Redesigning a minibinder against the flavin prenyltransferase UbiX

This site on UbiX from Saccharolobus solfataricus mixes exposed hydrophobic side chains with charged groups and open stretches of backbone. A binder must cover the greasy surface while replacing the hydrogen bonds that polar groups lose when water leaves. All structures and binding effects described here are computed, not measured.

The target sequence is: MVKEAGTKNRREKTKRIIIGISGASGTIYGIRTVQFLNELGYEIHIIISKSAEKVAQKELGINLINELKKYSSYIYNQSQIEASPSSSSFSITSKGMIIIPCSIKTLAEIANGIGSNLLSRTALNFIRTNKRLVLVIRETPLGAIELENALKLARLGVYIMPASPAFYILPKNIDDMINFIVGKALDLLGIKHDIYKRWKG

The starting binder is: DDEVEVLAPGVQRRRVLGRDVLVFRFDEEDDPDNSVVDVIALDPEDPDGEEQLPMTLRVPKANFEAELRRLLRLYVELFEAQRALRRRRRR

Predicted structure:
């Protein structure tokens, strides 16, 4: 926090956000989220899966870690299970966590309390400490197993959000689609922004 | 709560657990055992659609109606849980 206003008021000035990037299609949503949060001045901690690195290379032809280093020095592989995001004190002092994109594998791990890697363990800590967690699901179509996992987490206070714009949204280009999804995820964390125009029906 | 109104070929409005849901059905050649269904719950208290939860579901063609009903109930429960969560945290 740049200015100390006392511990009782720190949550409104908390600048740390954790971004998870898992191995679902749509790695660009994760990158754009990090980019925008950096522009807003947040301290960003990024946890990536090995499959997310492979997806970024396949979809975008880029090295995911090198791209993210432009916006944050706090980048973790999900195998670093003892890194600082793994402690509950980290979630308590953070504004929130977004997993974008969230794979159905990561959804299932969290829904079943399986904290065997840094990403799922950190997400579980946000649930256990009643801090905001947003899962942006990119994999479609979904079946009953995925809906049951999502519903279980929703009942525990987790935000579940699809990464696909509905057919009621007519984006002018790919950037409009990305900004809409990213902006909605930020809305769920209570972050003020104006990266998309709010549609009035 | 099993009312179905056909709006167009492959497009229905259904009443599920007290919630109106639009249902759009597609068949894909790559997956002959399943249909793909886009669903969106309607909320008169959200006329601008800011809290919509559009989803794409896979529904087995074998026993399609029963499977669709099962998935729609799960989807509506998810929608209502998300809606309730957002209302609690606005305060």
């Amino acid at each position: 926090m740049v200015k100390e206003a006392g511990t009782k008021n720190r949550r409104e000035k908390t600048k740390r956000i954790i971004i998870g990037i898992s191995g679902a299609s749509g790695t660009i949503y994760g990158i754009r989220t990090v980019q925008f949060l950096n522009e807003l001045g947040y301290e960003i901690h990024i946890i990536i899966s090995k499959s997310a690195e492979k997806v970024a290379q396949k979809e975008l032809g880029i090295n995911l870690i090198n791209e993210l280093k432009k916006y944050s020095s706090y980048i973790y592989n999900q195998s670093q299970i003892e890194a600082s995001p793994s402690s509950s004190s980290f979630s308590i002092t953070s504004k929130g966590m977004i997993i974008i994109p969230c794979s159905i594998k990561t959804l299932a791990e969290i829904a079943n309390g399986i904290g065997s890697n840094l990403l799922s363990r950190t997400a579980l800590n946000f649930i256990r400490t009643n801090k905001r967690l947003v899962l942006v699901i990119r994999e479609t179509p979904l079946g009953a197993i995925e809906l049951e996992n999502a519903l279980k987490l929703a009942r525990l206070g987790v935000y579940i959000m699809p990464a696909s714009p509905a057919f009621y949204i007519l984006p002018k280009n790919i950037d409009d689609m990305i900004n809409f999804i990213v902006g909605k995820a930020l809305d769920l964390l209570g972050i003020k922004h104006d990266i998309y125009k709010r549609w009035k029906g | 709560d099993d009312e179905v109104e056909v709006l167009a070929p492959g497009v229905q409005r259904r009443r599920v657990l007290g919630r109106d849901v639009l249902v759009f059905r597609f068949d894909e050649e790559d997956d002959p055992d399943n249909s793909v269904v886009d669903v969106i719950a309607l909320d008169p208290e959200d006329p601008d659609g800011e809290e919509q939860l559009p989803m794409t579901l896979r529904v087995p063609k074998a026993n399609f109606e029963a499977e669709l009903r099962r998935l729609l109930r799960l989807y509506v429960e998810l929608f209502e849980a998300q809606r309730a969560l957002r209302r609690r945290r606005r305060r």

The binder has 91 residues, so every higher number below belongs to the target. Initially, binder strand residues T56 and R58 form backbone hydrogen bonds with L142, the preceding loop reaches K184, and a helix lies across L147, L151 and Y159. Each mutant is compared with the parent sequence, meaning the best design so far.

The first mutant combines V36I, D48G and L71M, and it ranks slightly better. On a strand, the larger I36 rests against P141, which valine only grazes. In the helix, flexible M71 adds L147 to its contacts with G143 and A144. Near G48 in the loop, E50 now lies against W199 and hydrogen bonds to its backbone. Any of the three changes could contribute, and all enter the parent sequence.

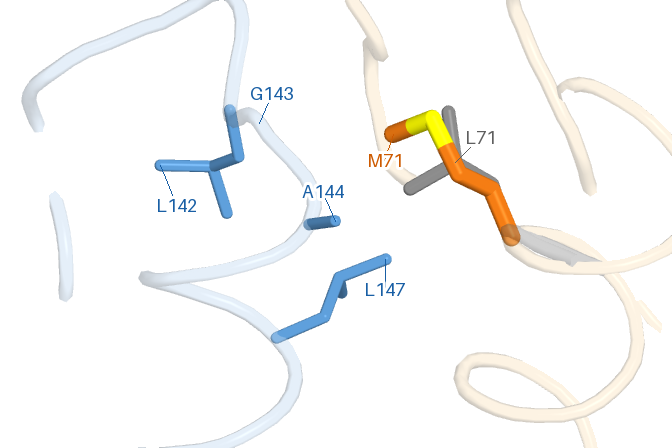
L71M is shown beside target G143, A144 and L147, with the old side chain gray, the new one orange and target residues blue. The close-ups each come from a single predicted structure, whose polar contacts are dashed; the text counts only contacts that most of the models share.

With G48M, Q52L, P54Y and L57Y, predicted affinity is far lower. In the parent sequence, the three loop positions make little contact, while strand residue L57 meets L147. The mutant cannot be placed reliably on the target, so crowding by the tyrosines is only a guess.

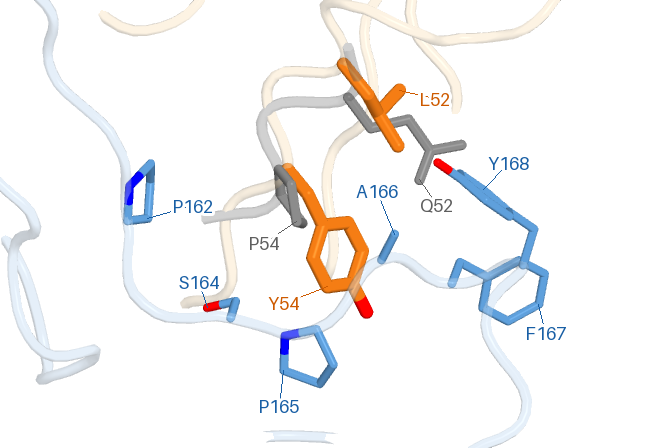
P54Y and Q52L are shown with target P162 and S164 through Y168.

Combining G48D, M71L and L74I gives a mutant that ranks worse. Position 71 loses G143, position 74 loses A144, and the salt bridge from binder R70 to E148 disappears. D48 meets W199 as E50 stops resting against it. Either the helix or the loop could account for the decline.

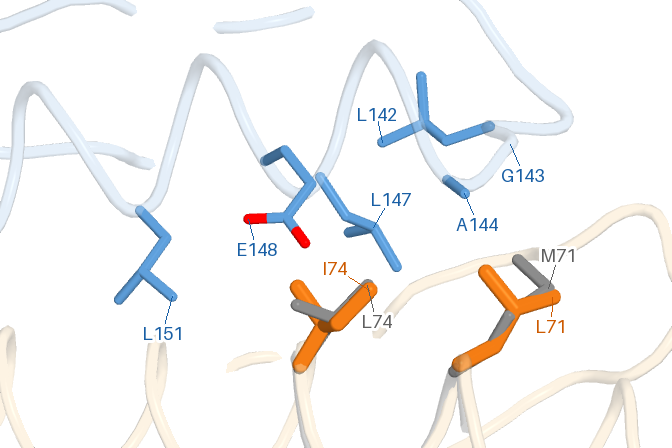
L74I and M71L appear near target G143, A144, L147 and E148.

P47T, L53W, R70W and A81Y together rank far worse. T47 gives up a faint touch on W199. W53 spreads from P162 onto I160 and M161, and Y81 from A154 onto L151 and R155. However, W70 trades the E148 salt bridge for contact with A144, and E50 leaves W199. The extra aromatic coverage apparently cannot offset what is lost.

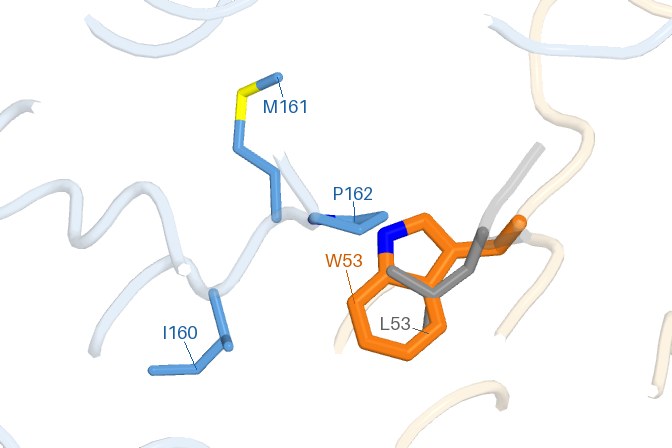
L53W is drawn with target I160, M161 and P162.

Predicted affinity is slightly lower for V39L with L74I. Strand position 39 has no stable target contact in either form. Isoleucine, which branches closer to the backbone than leucine, keeps L147 and E148 but exchanges A144 for L151, while M71 loses G143. The small cost could arise there or within the binder's fold.

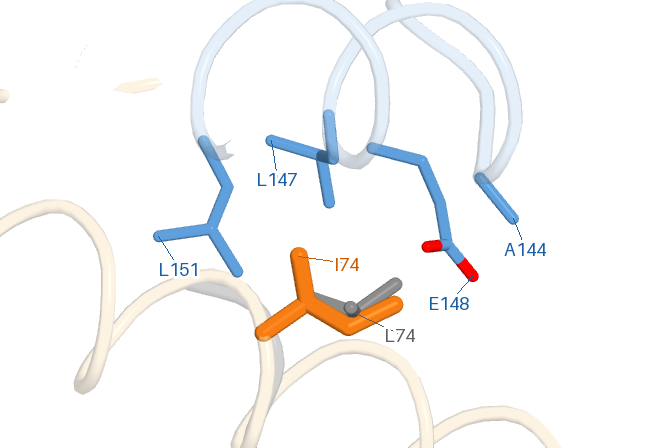
L74I is shown among target A144, L147, E148 and L151.

Pairing G48D with P54I leaves the ranking essentially unchanged. Proline only skims P162 and S164, whereas I54 settles against S164 and F167. D48 finds no lasting partner, and E50 loses W199. Gains and losses along the loop may cancel, and the parent sequence stays.

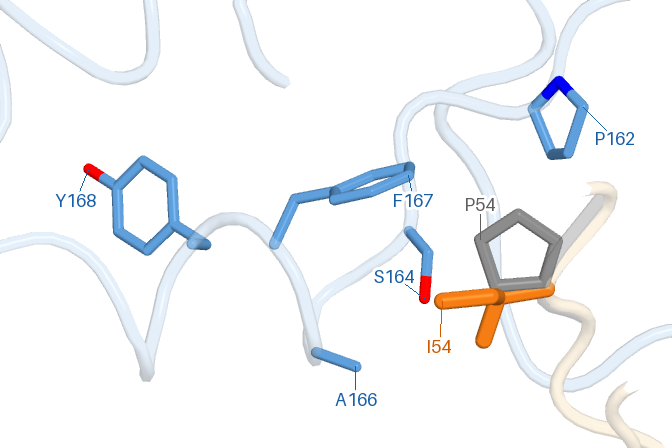
P54I appears beside target P162, S164 and F167.

The mutant carrying I36V and G48D ranks worse. The shorter valine no longer reaches P141. D48 contacts W199 and hydrogen bonds to the G201 backbone, but E50 again lets go of W199. Since M71 remains, the result suggests that I36, G48 or both have value of their own.

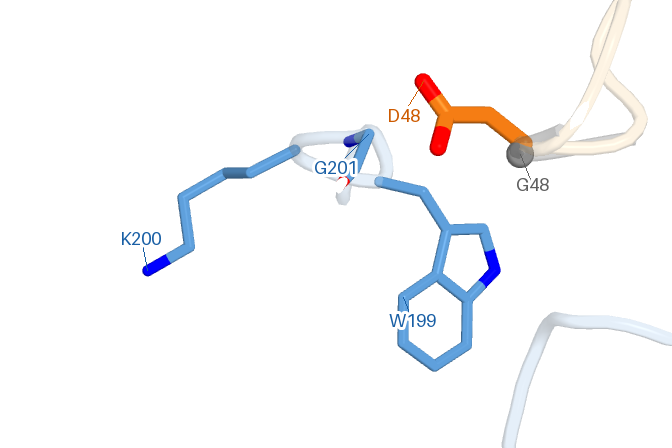
G48D is drawn with target W199, K200 and G201.

P47E, G48D, Q52F and M55V lower the predicted affinity. F52 gains A166 and Y168 where glutamine has no regular partner, but the new acidic residues make little contact. On the strand, short V55 only brushes L142, which methionine covers. E50 also loses its hydrogen bonds to K184 and W199, so both strand and loop may suffer.

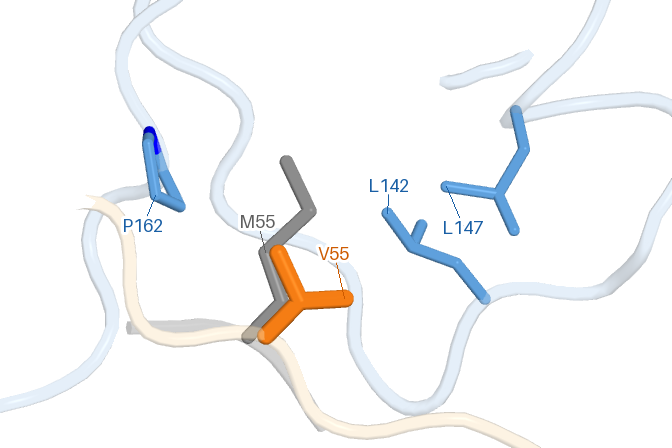
M55V is shown near target L142, L147 and P162.

Next come P44A, E51N and A81V, which rank worse. V81 extends the helix contact from A154 to R155, while neither A44 nor N51 holds the target. E50 is separated from K184 and W199. Proline restricts backbone motion, so removing P44 may unsettle the loop, although this change is not tested alone.

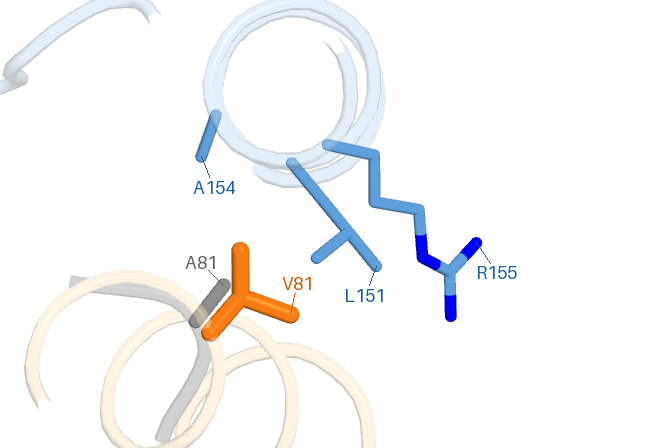
A81V appears with target L151, A154 and R155.

For G48Y, E50W, M55Q and R89W, predicted affinity is much lower. Y48 reaches G201, Q55 adds P162, and W89 meets Y159 while removing a positive charge beside R132. Against this, W50 abandons W199 for F180 and Y196, L78 loses I160, and Q82 loses its hydrogen bond to V158. The new contacts may come at the expense of better ones.

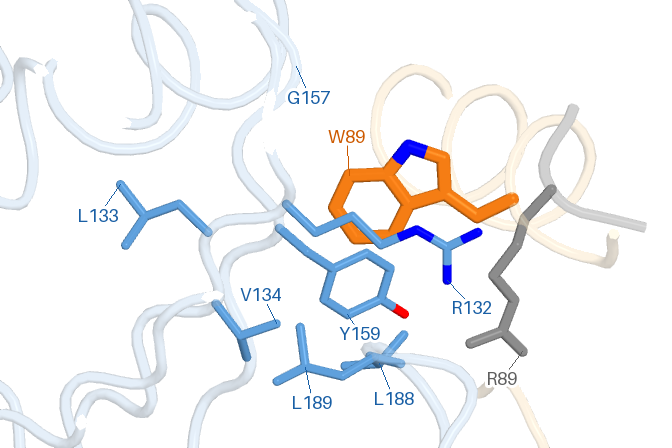
R89W is drawn near target R132, G157, Y159 and L188.

G48D with R58K ranks worse. Lysine preserves arginine's contact with P141 and its backbone hydrogen bond to L142. The visible differences lie mostly in the loop, where D48 only grazes the target and E50 loses W199 despite gaining a salt bridge to K184. This casts suspicion on G48D without clearing R58K.

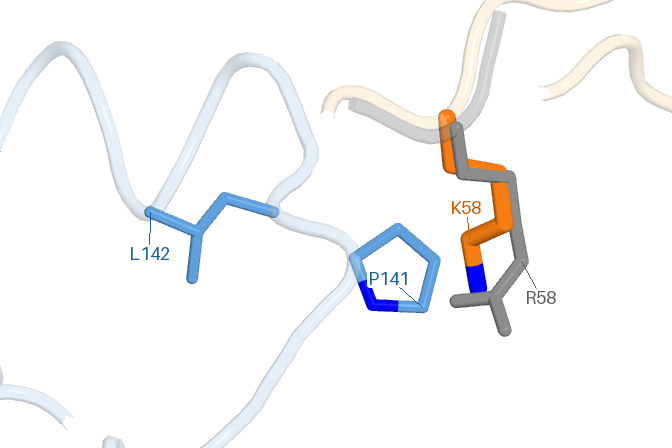
R58K is shown beside target P141 and L142.

A mutant with M55V, R58K and L85Q ranks far worse. V55 again draws back from L142, K58 keeps the same partners, and E50 loses W199. Q85 still touches G157 and Y159, but its polar amide probably suits that surface less well than leucine does. Keeping the same neighbors need not mean keeping the same interaction energy.

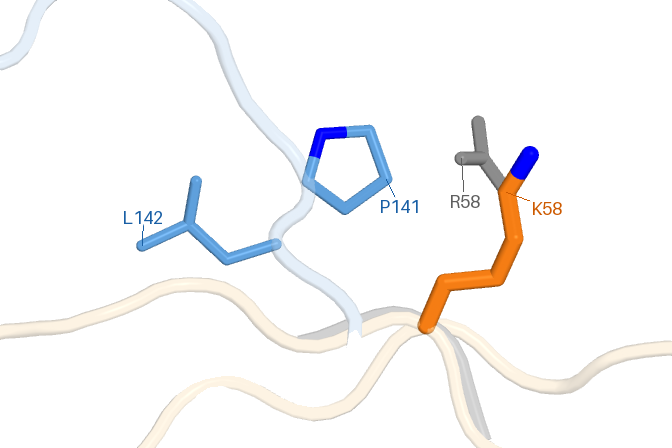
Target P141 and L142 are drawn around the R58K change.

With F26Y and S35V, predicted affinity is higher. Neither strand position engages the target before or after, and the only contact difference is that L74 loses A144, so the interface does not explain the gain. Valine favors strands and might stabilize the fold. Both changes join the parent sequence.

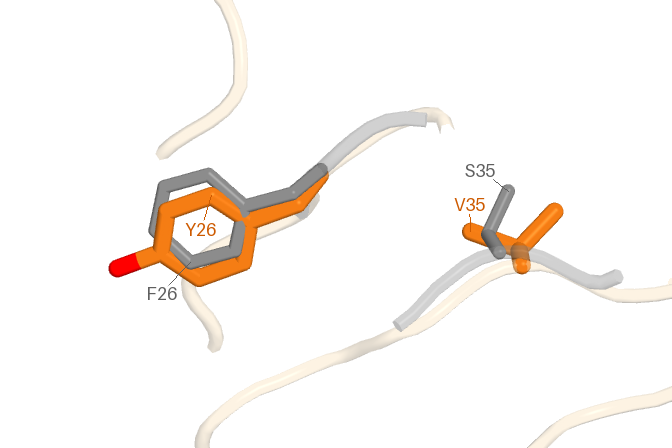
F26Y and S35V are shown with no target residue near enough to draw.

E51N, L74I, A81V and R83K together rank slightly better and are kept. N51 hydrogen bonds to K184, where glutamate has no stable contact. I74 adds L151 and V81 adds R155, while position 83 stays off the target. Q52 gains a hydrogen bond to the F167 backbone, though Q82 loses one to V158. Three of these changes also occur in mutants that rank worse, so their effects seem to depend on the surrounding sequence, or are masked there by other changes.

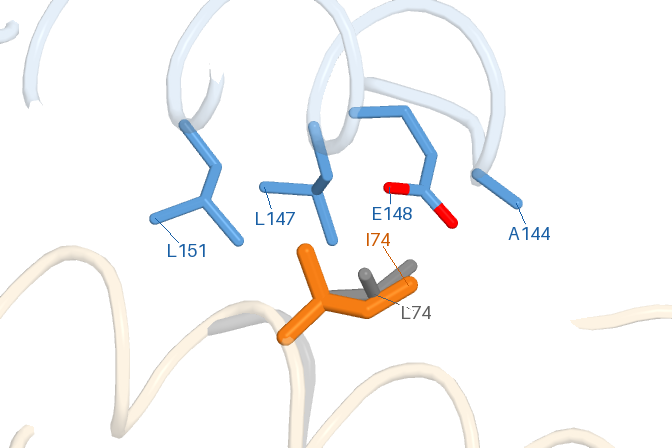
L74I appears alongside target A144, L147, E148 and L151.

This mutant is the best overall, ranking far better than the start with a confidently predicted interface. It carries F26Y, S35V, V36I, D48G, E51N, L71M, L74I, A81V and R83K.

Its sequence is: DDEVEVLAPGVQRRRVLGRDVLVFRYDEEDDPDNVIVDVIALDPEDPGGENQLPMTLRVPKANFEAELRRMLRIYVELFEVQKALRRRRRR

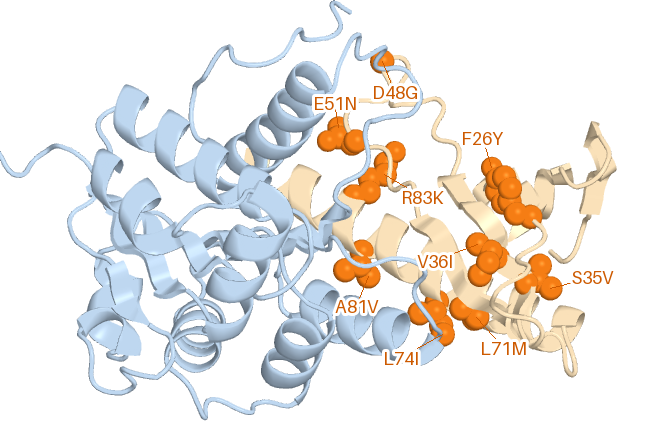
The whole final complex shows the target in pale blue and the binder in pale orange, with side chains that differ from the start as orange spheres.

The predictions favor a binder whose strand pairs with the L142 backbone through T56 and R58, supported by hydrophobic I36, M55 and L57 against P141, L142 and L147. Along the helix, they favor nonpolar, nonaromatic side chains at 71, 74, 78, 81 and 85, covering target residues between G143 and I160. R70 and E77 supply opposite charges for E148 and R155, and Q82 bonds to the I160 backbone. In the loop, the favored arrangement has glycine at 48, E50 against W199 and K184, and amides at 51 and 52 for hydrogen bonding. Away from the interface, Y26 and V35 are favored as a pair.

The predictions argue against adding several bulky aromatics at once, and against combinations that shorten M55, make L85 polar or break the R70 salt bridge. Aspartate at 48 also calls for caution: whenever it returns, E50 loses some or all of its contact with W199, and no mutant that loses this contact ranks better than its parent sequence.